# Mutational analysis of a nanobody against a UPF0033 domain protein

The target was a UPF0033 domain-containing protein from Bacillota, represented by a sequence that may be one domain of it: MKEVDARGLSCPEPLMLTAEALKKFKEPVKVLVTEPHQKMNVEKYARDHGRKAASSETEDGFAVMIE

The binder was a 120-residue nanobody (VHH) with this starting sequence: DVQLVESGGGLVQAGGSLRLSCAASGFTFSEHNMYWGRQAPGKGREWVSGITHDSSLKAYASSVKGRFTISRDNAKNTLYLQMNNLKPEDTALYYCARIEVGDGSYTTYWGQGTQVTVSS

Backbone model:
């Protein structure tokens, strides 16, 4: 599973990193974000691009699992 | 060689507008997502905006949303940033960028930058 860590102040917009990763990787991707709206946007992007997505709460945010 | 060359910066009064351009060469521009970043004096570099290769998704930092518009012309290998209602805090060196994503990491290819100075 490929990991995209989009937490942090200097990190590119999580949705743009997700778009980069889904373009490059066809295997499952885990995206780490800090805010609920980021999680929702990542899930929607993945589903709009034909991938399954599910999320879970983590200690410092959310993990979105994209298959 | 990846080359990213920014232009269109300058001195502008608060409330004014500027349009930045980024000429890209050395890669297939139409296949890559593109980004704008900036670095204000004495501060770290921050992300401003991004656009997917086909313009289907555009993203903005909260500080510029509603004022800045990212766009691209794949036929001209050019990325744009339309900046409206400029504020003194927008003063920065503005960079065009391309990102290569890895597993748990990413690499950024930056241009040289174009200076934007907003006077009050």
């Amino acid at each position: 599973m490929k990991e995209v860590d989009a937490r942090g102040l200097s990190c590119p917009e999580p949705l743009m990193l997700t778009a980069e990763a889904l373009k490059k990787f066809k295997e499952p991707v885990k995206v780490l974000v800090t805010e609920p709206h980021q999680k929702m946007n990542v899930e929607k992007y993945a589903r709009d691009h034909g991938r399954k997505a599910a999320s879970s709460e983590t200690e410092d945010g959310f993990a979105v699992m994209i298959e | 060689d990846v080359q990213l060359v920014e232009s269109g910066g300058g001195l502008v009064q608060a409330g004014g507008s500027l349009r930045l351009s980024c000429a890209a060469s050395g890669f297939t521009f139409s296949e890559h997502n593109m980004y704008w970043g900036r670095q204000a004096p004495g501060k770290g570099r921050e992300w401003v905006s991004g656009i997917t290769h086909d313009s289907s998704l555009k993203a903005y930092a909260s500080s510029v949303k509603g004022r800045f518009t990212i766009s691209r012309d794949n036929a001209k290998n050019t990325l744009y940033l339309q900046m409206n209602n400029l504020k003194p805090e927008d003063t920065a060196l503005y960079y065009c960028a391309r990102i290569e994503v890895g597993d748990g990491s990413y690499t950024t290819y930056w241009g040289q930058g174009t200076q934007v100075t907003v006077s009050s």

The site on the target was largely helical, comprising Glu13, Leu15, Met16, Leu17, Ala19, Glu20, Ala21, Lys23, Lys24 and Tyr45. It extended to the strand residues Lys2 and Glu3 and the loop residues Met1, Cys11, Pro12 and Phe25. Numbering is sequential along each chain and follows no antibody scheme.

None of these nanobodies was made or assayed, so all structures and binding effects are predictions.

## 1. Asp103 to Tyr

Mutating Asp103 to Tyr in the binder's CDR3 gave a variant that ranked worse than the starting design. The aspartate had rested against target Lys2 and hydrogen-bonded to the backbone of target Glu3. No reliable binding pose emerged for the variant, so the loss of that bond was only a possible explanation.

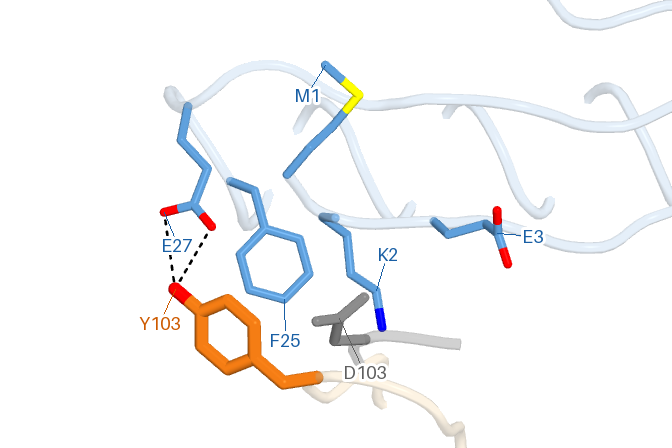
Asp103 to Tyr, with the old side chain in gray, the new one in orange and target residues, including Lys2 and Glu3, in blue. The close-ups each come from a single predicted structure, whose polar contacts are dashed; some don't hold up in repeat predictions, and the text doesn't count them.

## 2. Gly104 to Asn

Predicted affinity decreased with Gly104 to Asn in CDR3, and the starting design was retained. The glycine had shared a backbone-to-backbone hydrogen bond with target Glu3. Asparagine may have disturbed the loop's approach to this strand, but the variant could not be placed with confidence.

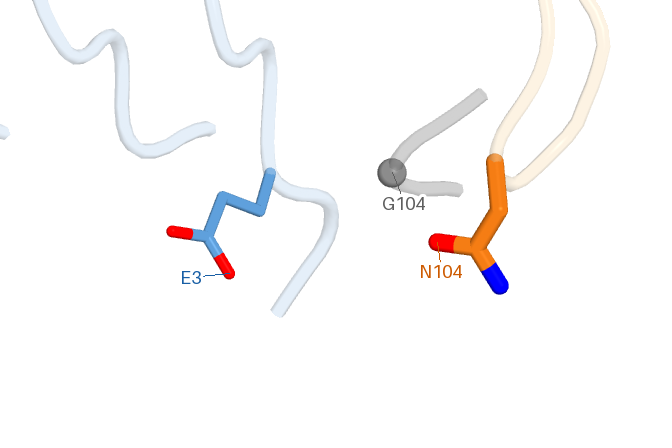
Gly104 to Asn, shown with target Glu3.

## 3. Leu57 to Trp

Leu57 to Trp, in CDR2, was predicted to be advantageous and was carried forward. Leucine had contacted target Leu15, Met16 and Tyr45, of which tryptophan kept Leu15 and Tyr45. The pose also shifted: the binder's framework Trp47 gained packing against target Glu13 and Met16 and a hydrogen bond to Glu13, while binder Ala59 lost contact with both. The benefit could have come from the broad indole covering a hydrophobic patch, from the new seating of the nanobody, or from both.

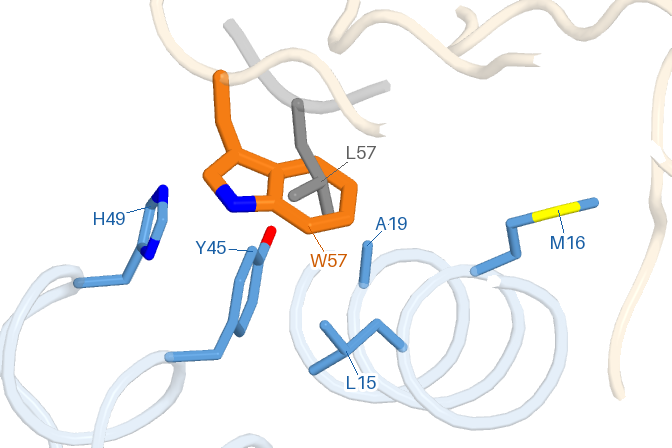
Leu57 to Trp among target residues including Leu15, Met16 and Tyr45.

## 4. Asn33 to Lys

Introduced into the Trp57 design, the CDR1 mutation Asn33 to Lys ranked far worse. Asparagine had both touched and hydrogen-bonded to target Glu20. Lysine could in principle pair with that carboxylate, yet the variant had no dependable pose. Its long side chain may have been unable to fit where the short amide reached its partner.

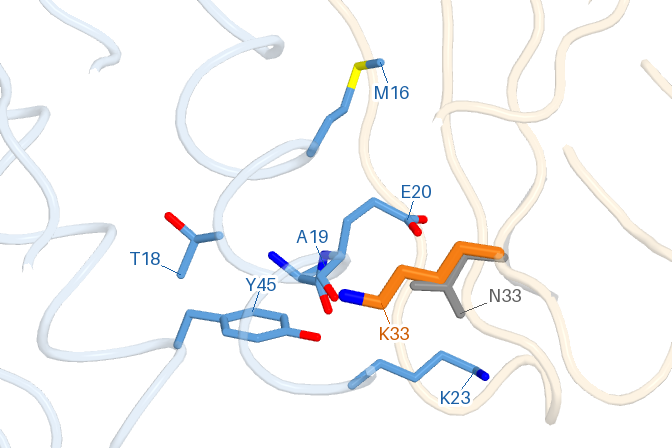
Asn33 to Lys, laid onto the earlier design's pose, with target residues including Ala19, Glu20 and Lys23.

## 5. Val101 to Arg

Val101 to Arg in CDR3 was predicted to be severely damaging. Valine had nestled against target Glu20, Ala21 and Lys24, and its backbone had hydrogen-bonded to Lys24. The variant's placement was uncertain, but a long, charged residue was plausibly a poor substitute for a compact hydrophobic one so close to the helix and to a target lysine.

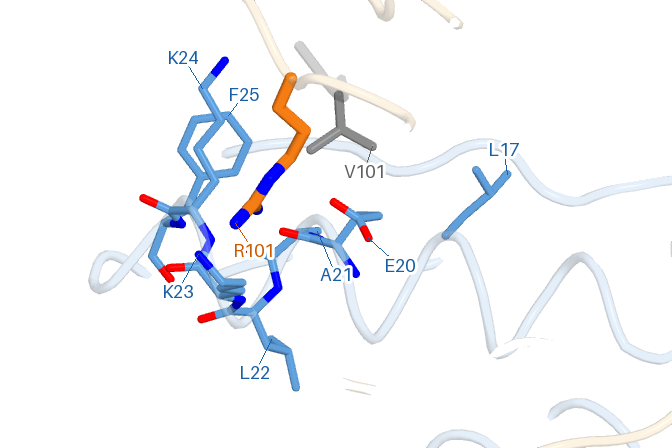
Val101 to Arg, laid onto the earlier design's pose, with target residues including Glu20, Ala21 and Lys24.

## 6. Gly102 to Ala

The CDR3 mutation Gly102 to Ala was predicted to be tolerated, ranking about level with the best design so far, and was not adopted. Both residues only grazed target Glu3 and Phe25. There was apparently room for a methyl group, but little for it to engage.

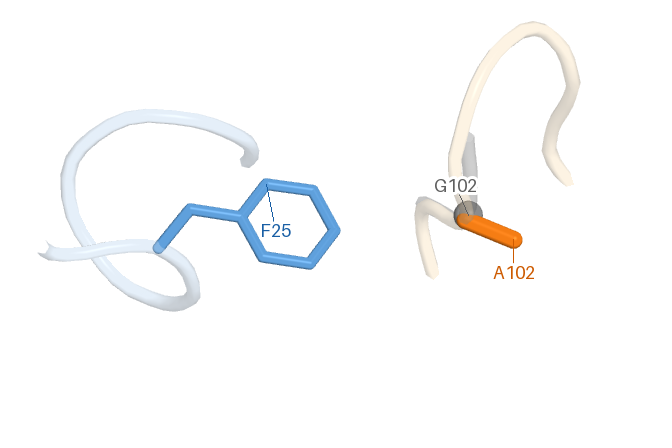
Gly102 to Ala, shown with target Phe25.

## 7. Ile99 to Leu

Predicted affinity was essentially unchanged by Ile99 to Leu in CDR3, so isoleucine stayed. In the best design so far it lay against target Leu17 and Glu20, whereas leucine met Met16 and Glu20. The isomer seemed to exchange one hydrophobic contact for another of similar value.

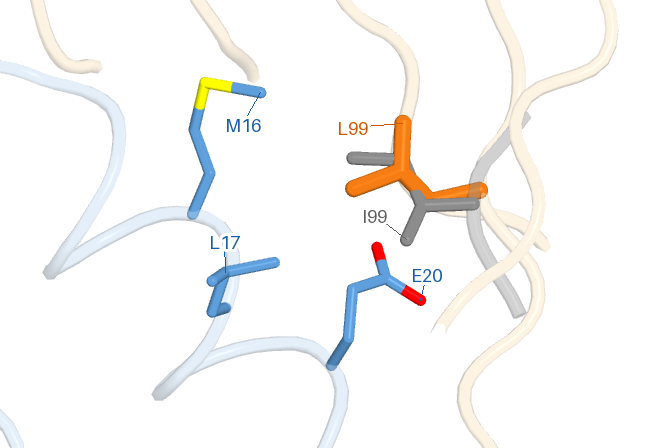
Ile99 to Leu beside target Met16, Leu17 and Glu20.

## 8. Asp103 to Trp

The variant carrying Asp103 to Trp in CDR3 ranked worse. Tryptophan preserved the packing against target Lys2 but not the hydrogen bond to the Glu3 backbone. Binder Gly104 also lost its bond to Glu3, and binder Val101 its packing against target Lys24. Aromatic bulk apparently could not replace the polar contacts holding the loop to the strand.

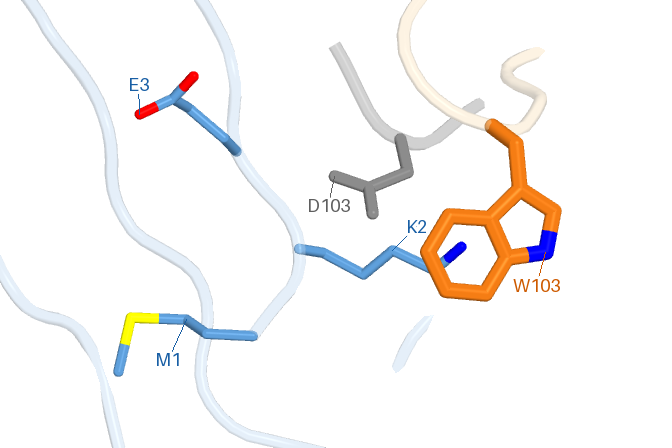
Asp103 to Trp with target Met1, Lys2 and Glu3.

## 9. Trp57 to Val

Trp57 to Val in CDR2 decreased predicted affinity. Valine still reached target Tyr45, but no longer Leu15. Elsewhere, binder Trp47, Ile99 and Val101 lost packing against target Met16, Glu20 and Lys24, respectively, although binder Asn33 gained contact with Met16. This suggested that side-chain size at position 57 influenced the fit well beyond its own patch.

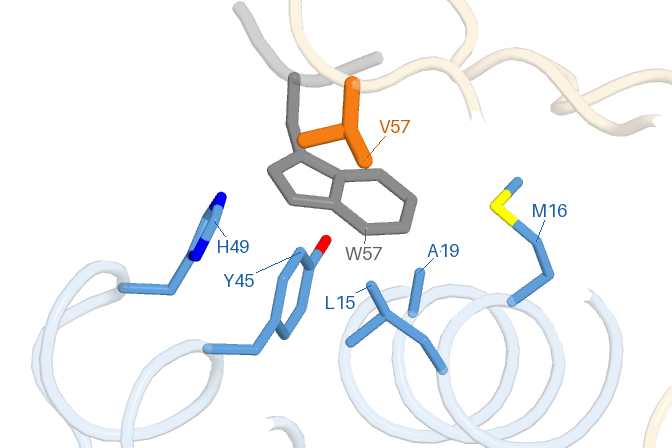
Trp57 to Val among target residues including Leu15, Met16 and Tyr45.

## 10. Tyr35 to Lys

With Tyr35 to Lys in CDR1, predicted affinity decreased sharply. Tyrosine had lain against target Met16 and Glu20 and hydrogen-bonded to the latter. The lysine variant yielded no trustworthy pose. A flexible cation probably could not reproduce the combination of a flat packing surface and a rigidly held hydroxyl.

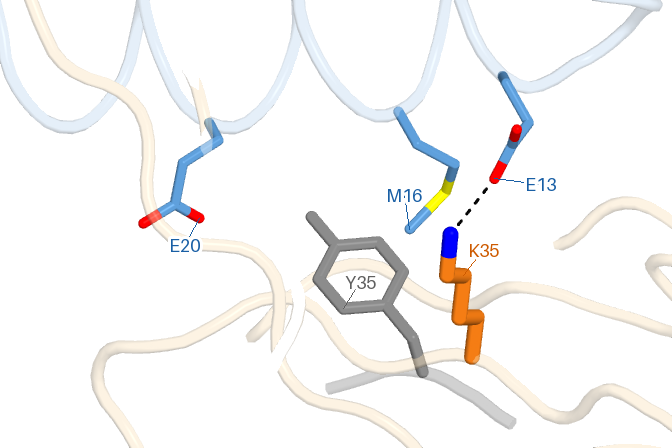
Tyr35 to Lys with target Glu13, Met16 and Glu20.

## 11. Ile99 to Tyr

Ile99 to Tyr in CDR3 ranked far worse than the best design so far. Tyrosine kept the contact with target Leu17, gave up that with Glu20 and formed a hydrogen bond to Glu13. Meanwhile, binder Tyr106 lost its own bond to Glu13, and binder Tyr35 lost its packing against Glu20. The larger ring thus appeared to make its new bond at its neighbours' expense.

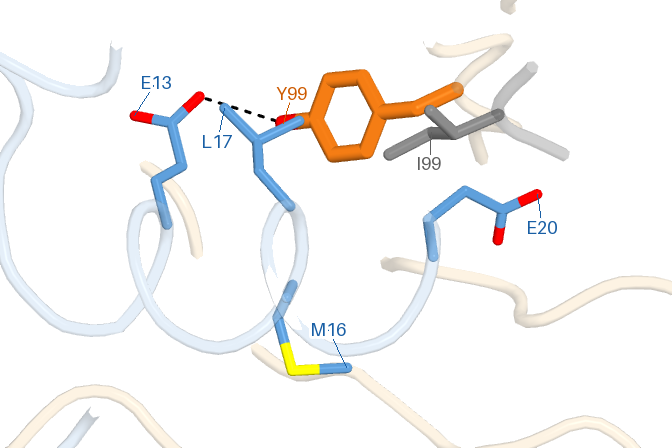
Ile99 to Tyr beside target Glu13, Met16, Leu17 and Glu20.

## 12. Asn33 to Met

The CDR1 mutation Asn33 to Met was predicted to be damaging. Methionine touched target Ala19 as well as Glu20, but lacked asparagine's hydrogen bond to Glu20. Together with the lysine variant, this pointed to a preference for a short, neutral hydrogen-bond donor.

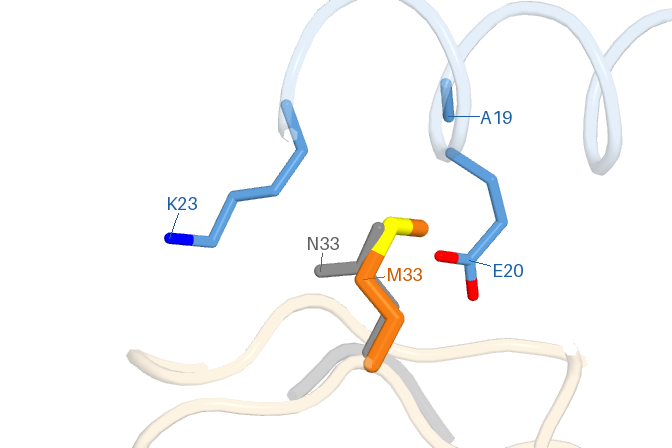
Asn33 to Met with target Ala19, Glu20 and Lys23.

## 13. Gly104 to Lys

Gly104 to Lys in CDR3 left predicted affinity about the same and was not kept. Lysine made no persistent contact with the target, and the backbone bond to target Glu3 disappeared, as did the contacts of binder Asp103 with target Lys2 and Glu3. The contacts did not explain why these losses were tolerated. The result did argue against a strict need for glycine, and against size alone as the trouble with asparagine.

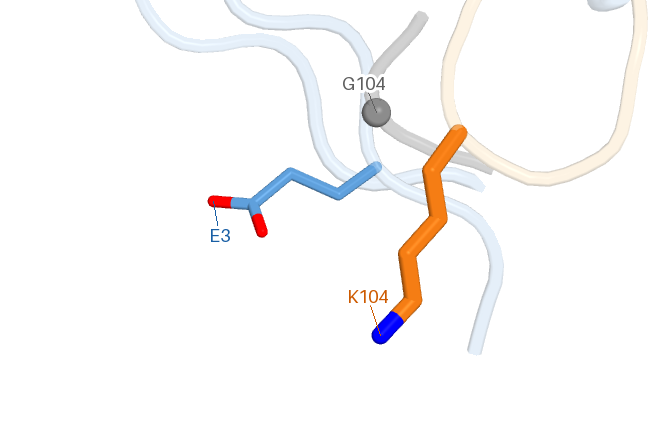
Gly104 to Lys, shown with target Glu3.

## 14. Tyr35 to Phe

The variant with Tyr35 to Phe in CDR1 ranked worse. The ring still met target Met16, but both the hydrogen bond and the packing with target Glu20 were gone. Binder Asn33 also lost its packing against Glu20, while gaining a bond to the backbone of target Ala19. Since phenylalanine lacks only the hydroxyl and cost less than lysine, both ring and hydroxyl probably contributed.

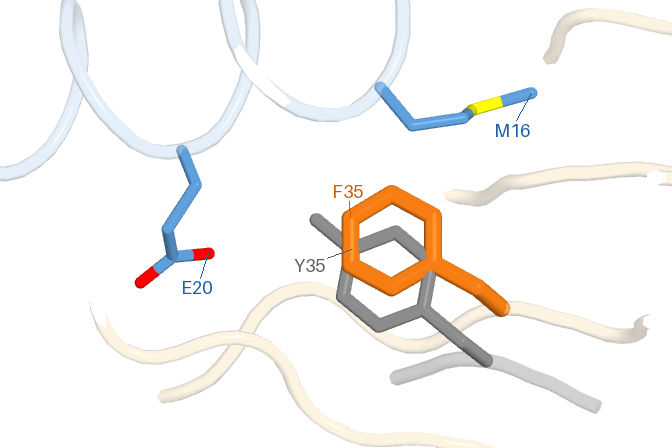
Tyr35 to Phe beside target Met16 and Glu20.

## 15. Trp57 to Ser

A large decrease in predicted affinity followed Trp57 to Ser in CDR2. Whereas tryptophan had spanned target Leu15 and Tyr45, the serine variant could not be positioned reliably. A small polar residue offers little to such a patch, and the results for leucine, valine and serine were all consistent with a preference for a large hydrophobic surface here.

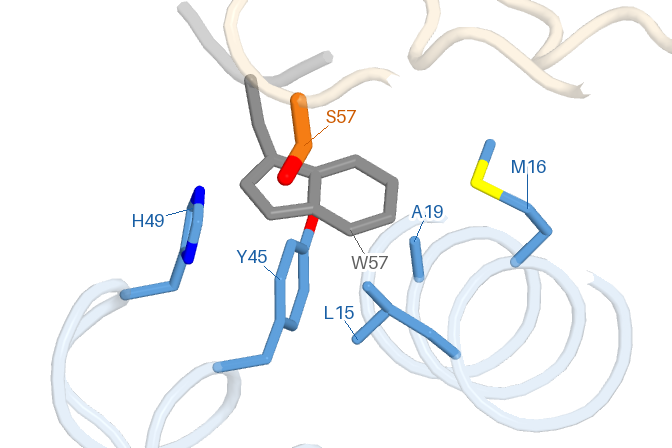
Trp57 to Ser among target residues including Leu15, Met16 and Tyr45.

## 16. Tyr106 to Lys

Tyr106 to Lys in CDR3 greatly increased predicted affinity, and this variant became the best design so far. Tyrosine had hydrogen-bonded to target Glu13 and leaned on target Leu17. Lysine replaced the hydrogen bond with a salt bridge while keeping the Leu17 contact. The gain most likely arose because its ammonium group complemented the glutamate's charge while its aliphatic stem still covered the leucine.

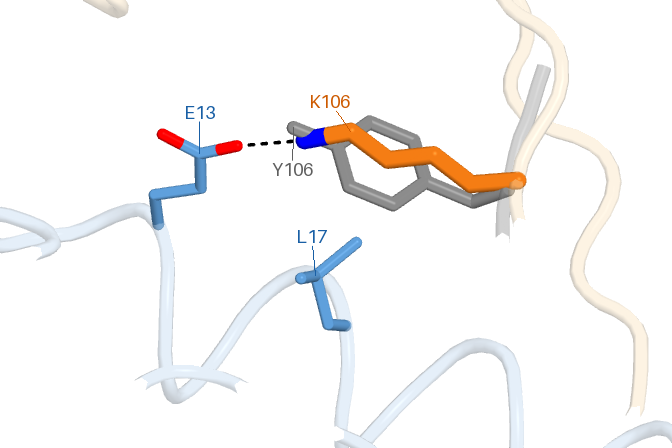
Tyr106 to Lys with target Glu13 and Leu17.

## 17. Asp103 to Val

Made in the design carrying Trp57 and Lys106, the CDR3 mutation Asp103 to Val was predicted to be strongly damaging. Valine only brushed target Lys2 and lacked aspartate's bond to the Glu3 backbone. Binder Gly104 lost its bond to Glu3 too, and binder Val101 lost contact with target Ala21. As with tryptophan, removing the small polar side chain seemed to unsettle the neighbouring loop residues.

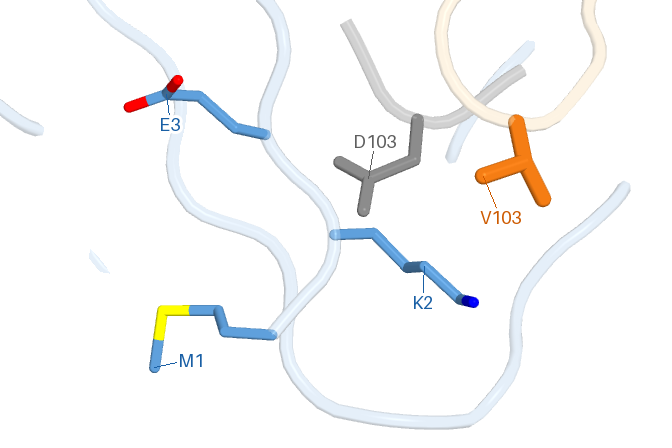
Asp103 to Val with target Met1, Lys2 and Glu3.

## The final design and the preferences of the target

The best design overall combined Leu57 to Trp with Tyr106 to Lys. It ranked far better than the starting design, and its interface was predicted with moderate confidence.

Final sequence: DVQLVESGGGLVQAGGSLRLSCAASGFTFSEHNMYWGRQAPGKGREWVSGITHDSSWKAYASSVKGRFTISRDNAKNTLYLQMNNLKPEDTALYYCARIEVGDGSKTTYWGQGTQVTVSS

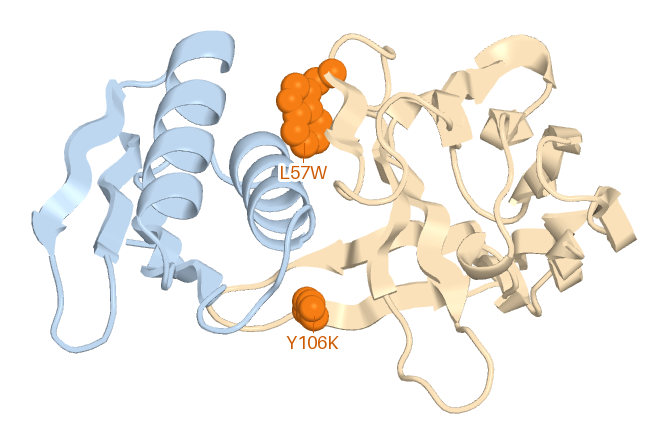
The final complex, with the target in pale blue, the binder in pale orange and the side chains of binder Trp57 and Lys106 as orange spheres.

The predictions favoured a binder that gripped the target's helical face through both polar and hydrophobic contacts. Target Glu20 was best served by neutral donors, a short amide at binder position 33 and a tyrosine at 35. Target Leu15 and Tyr45 favoured a large aromatic residue at position 57, with the binder's Trp47 covering target Pro12, Glu13 and Met16. Target Glu13 and Leu17 favoured lysine at position 106, which supplied both charge and nonpolar contact. Elsewhere in CDR3, the preferred residues were compact aliphatic ones at 99 and 101 and aspartate at 103, next to the target strand. Alanine at 102 and lysine at 104 were tolerated without benefit.

The predictions disfavoured smaller residues at binder position 57, bulky ones at 99 and 101, aromatic or hydrophobic ones at 103, asparagine at 104, and the loss of either hydrogen bond to target Glu20. Nor was a nearby glutamate reason enough to add positive charge. Lysine was predicted to be strongly damaging at 33 and 35, and advantageous only at 106, where it formed a salt bridge while preserving the existing packing.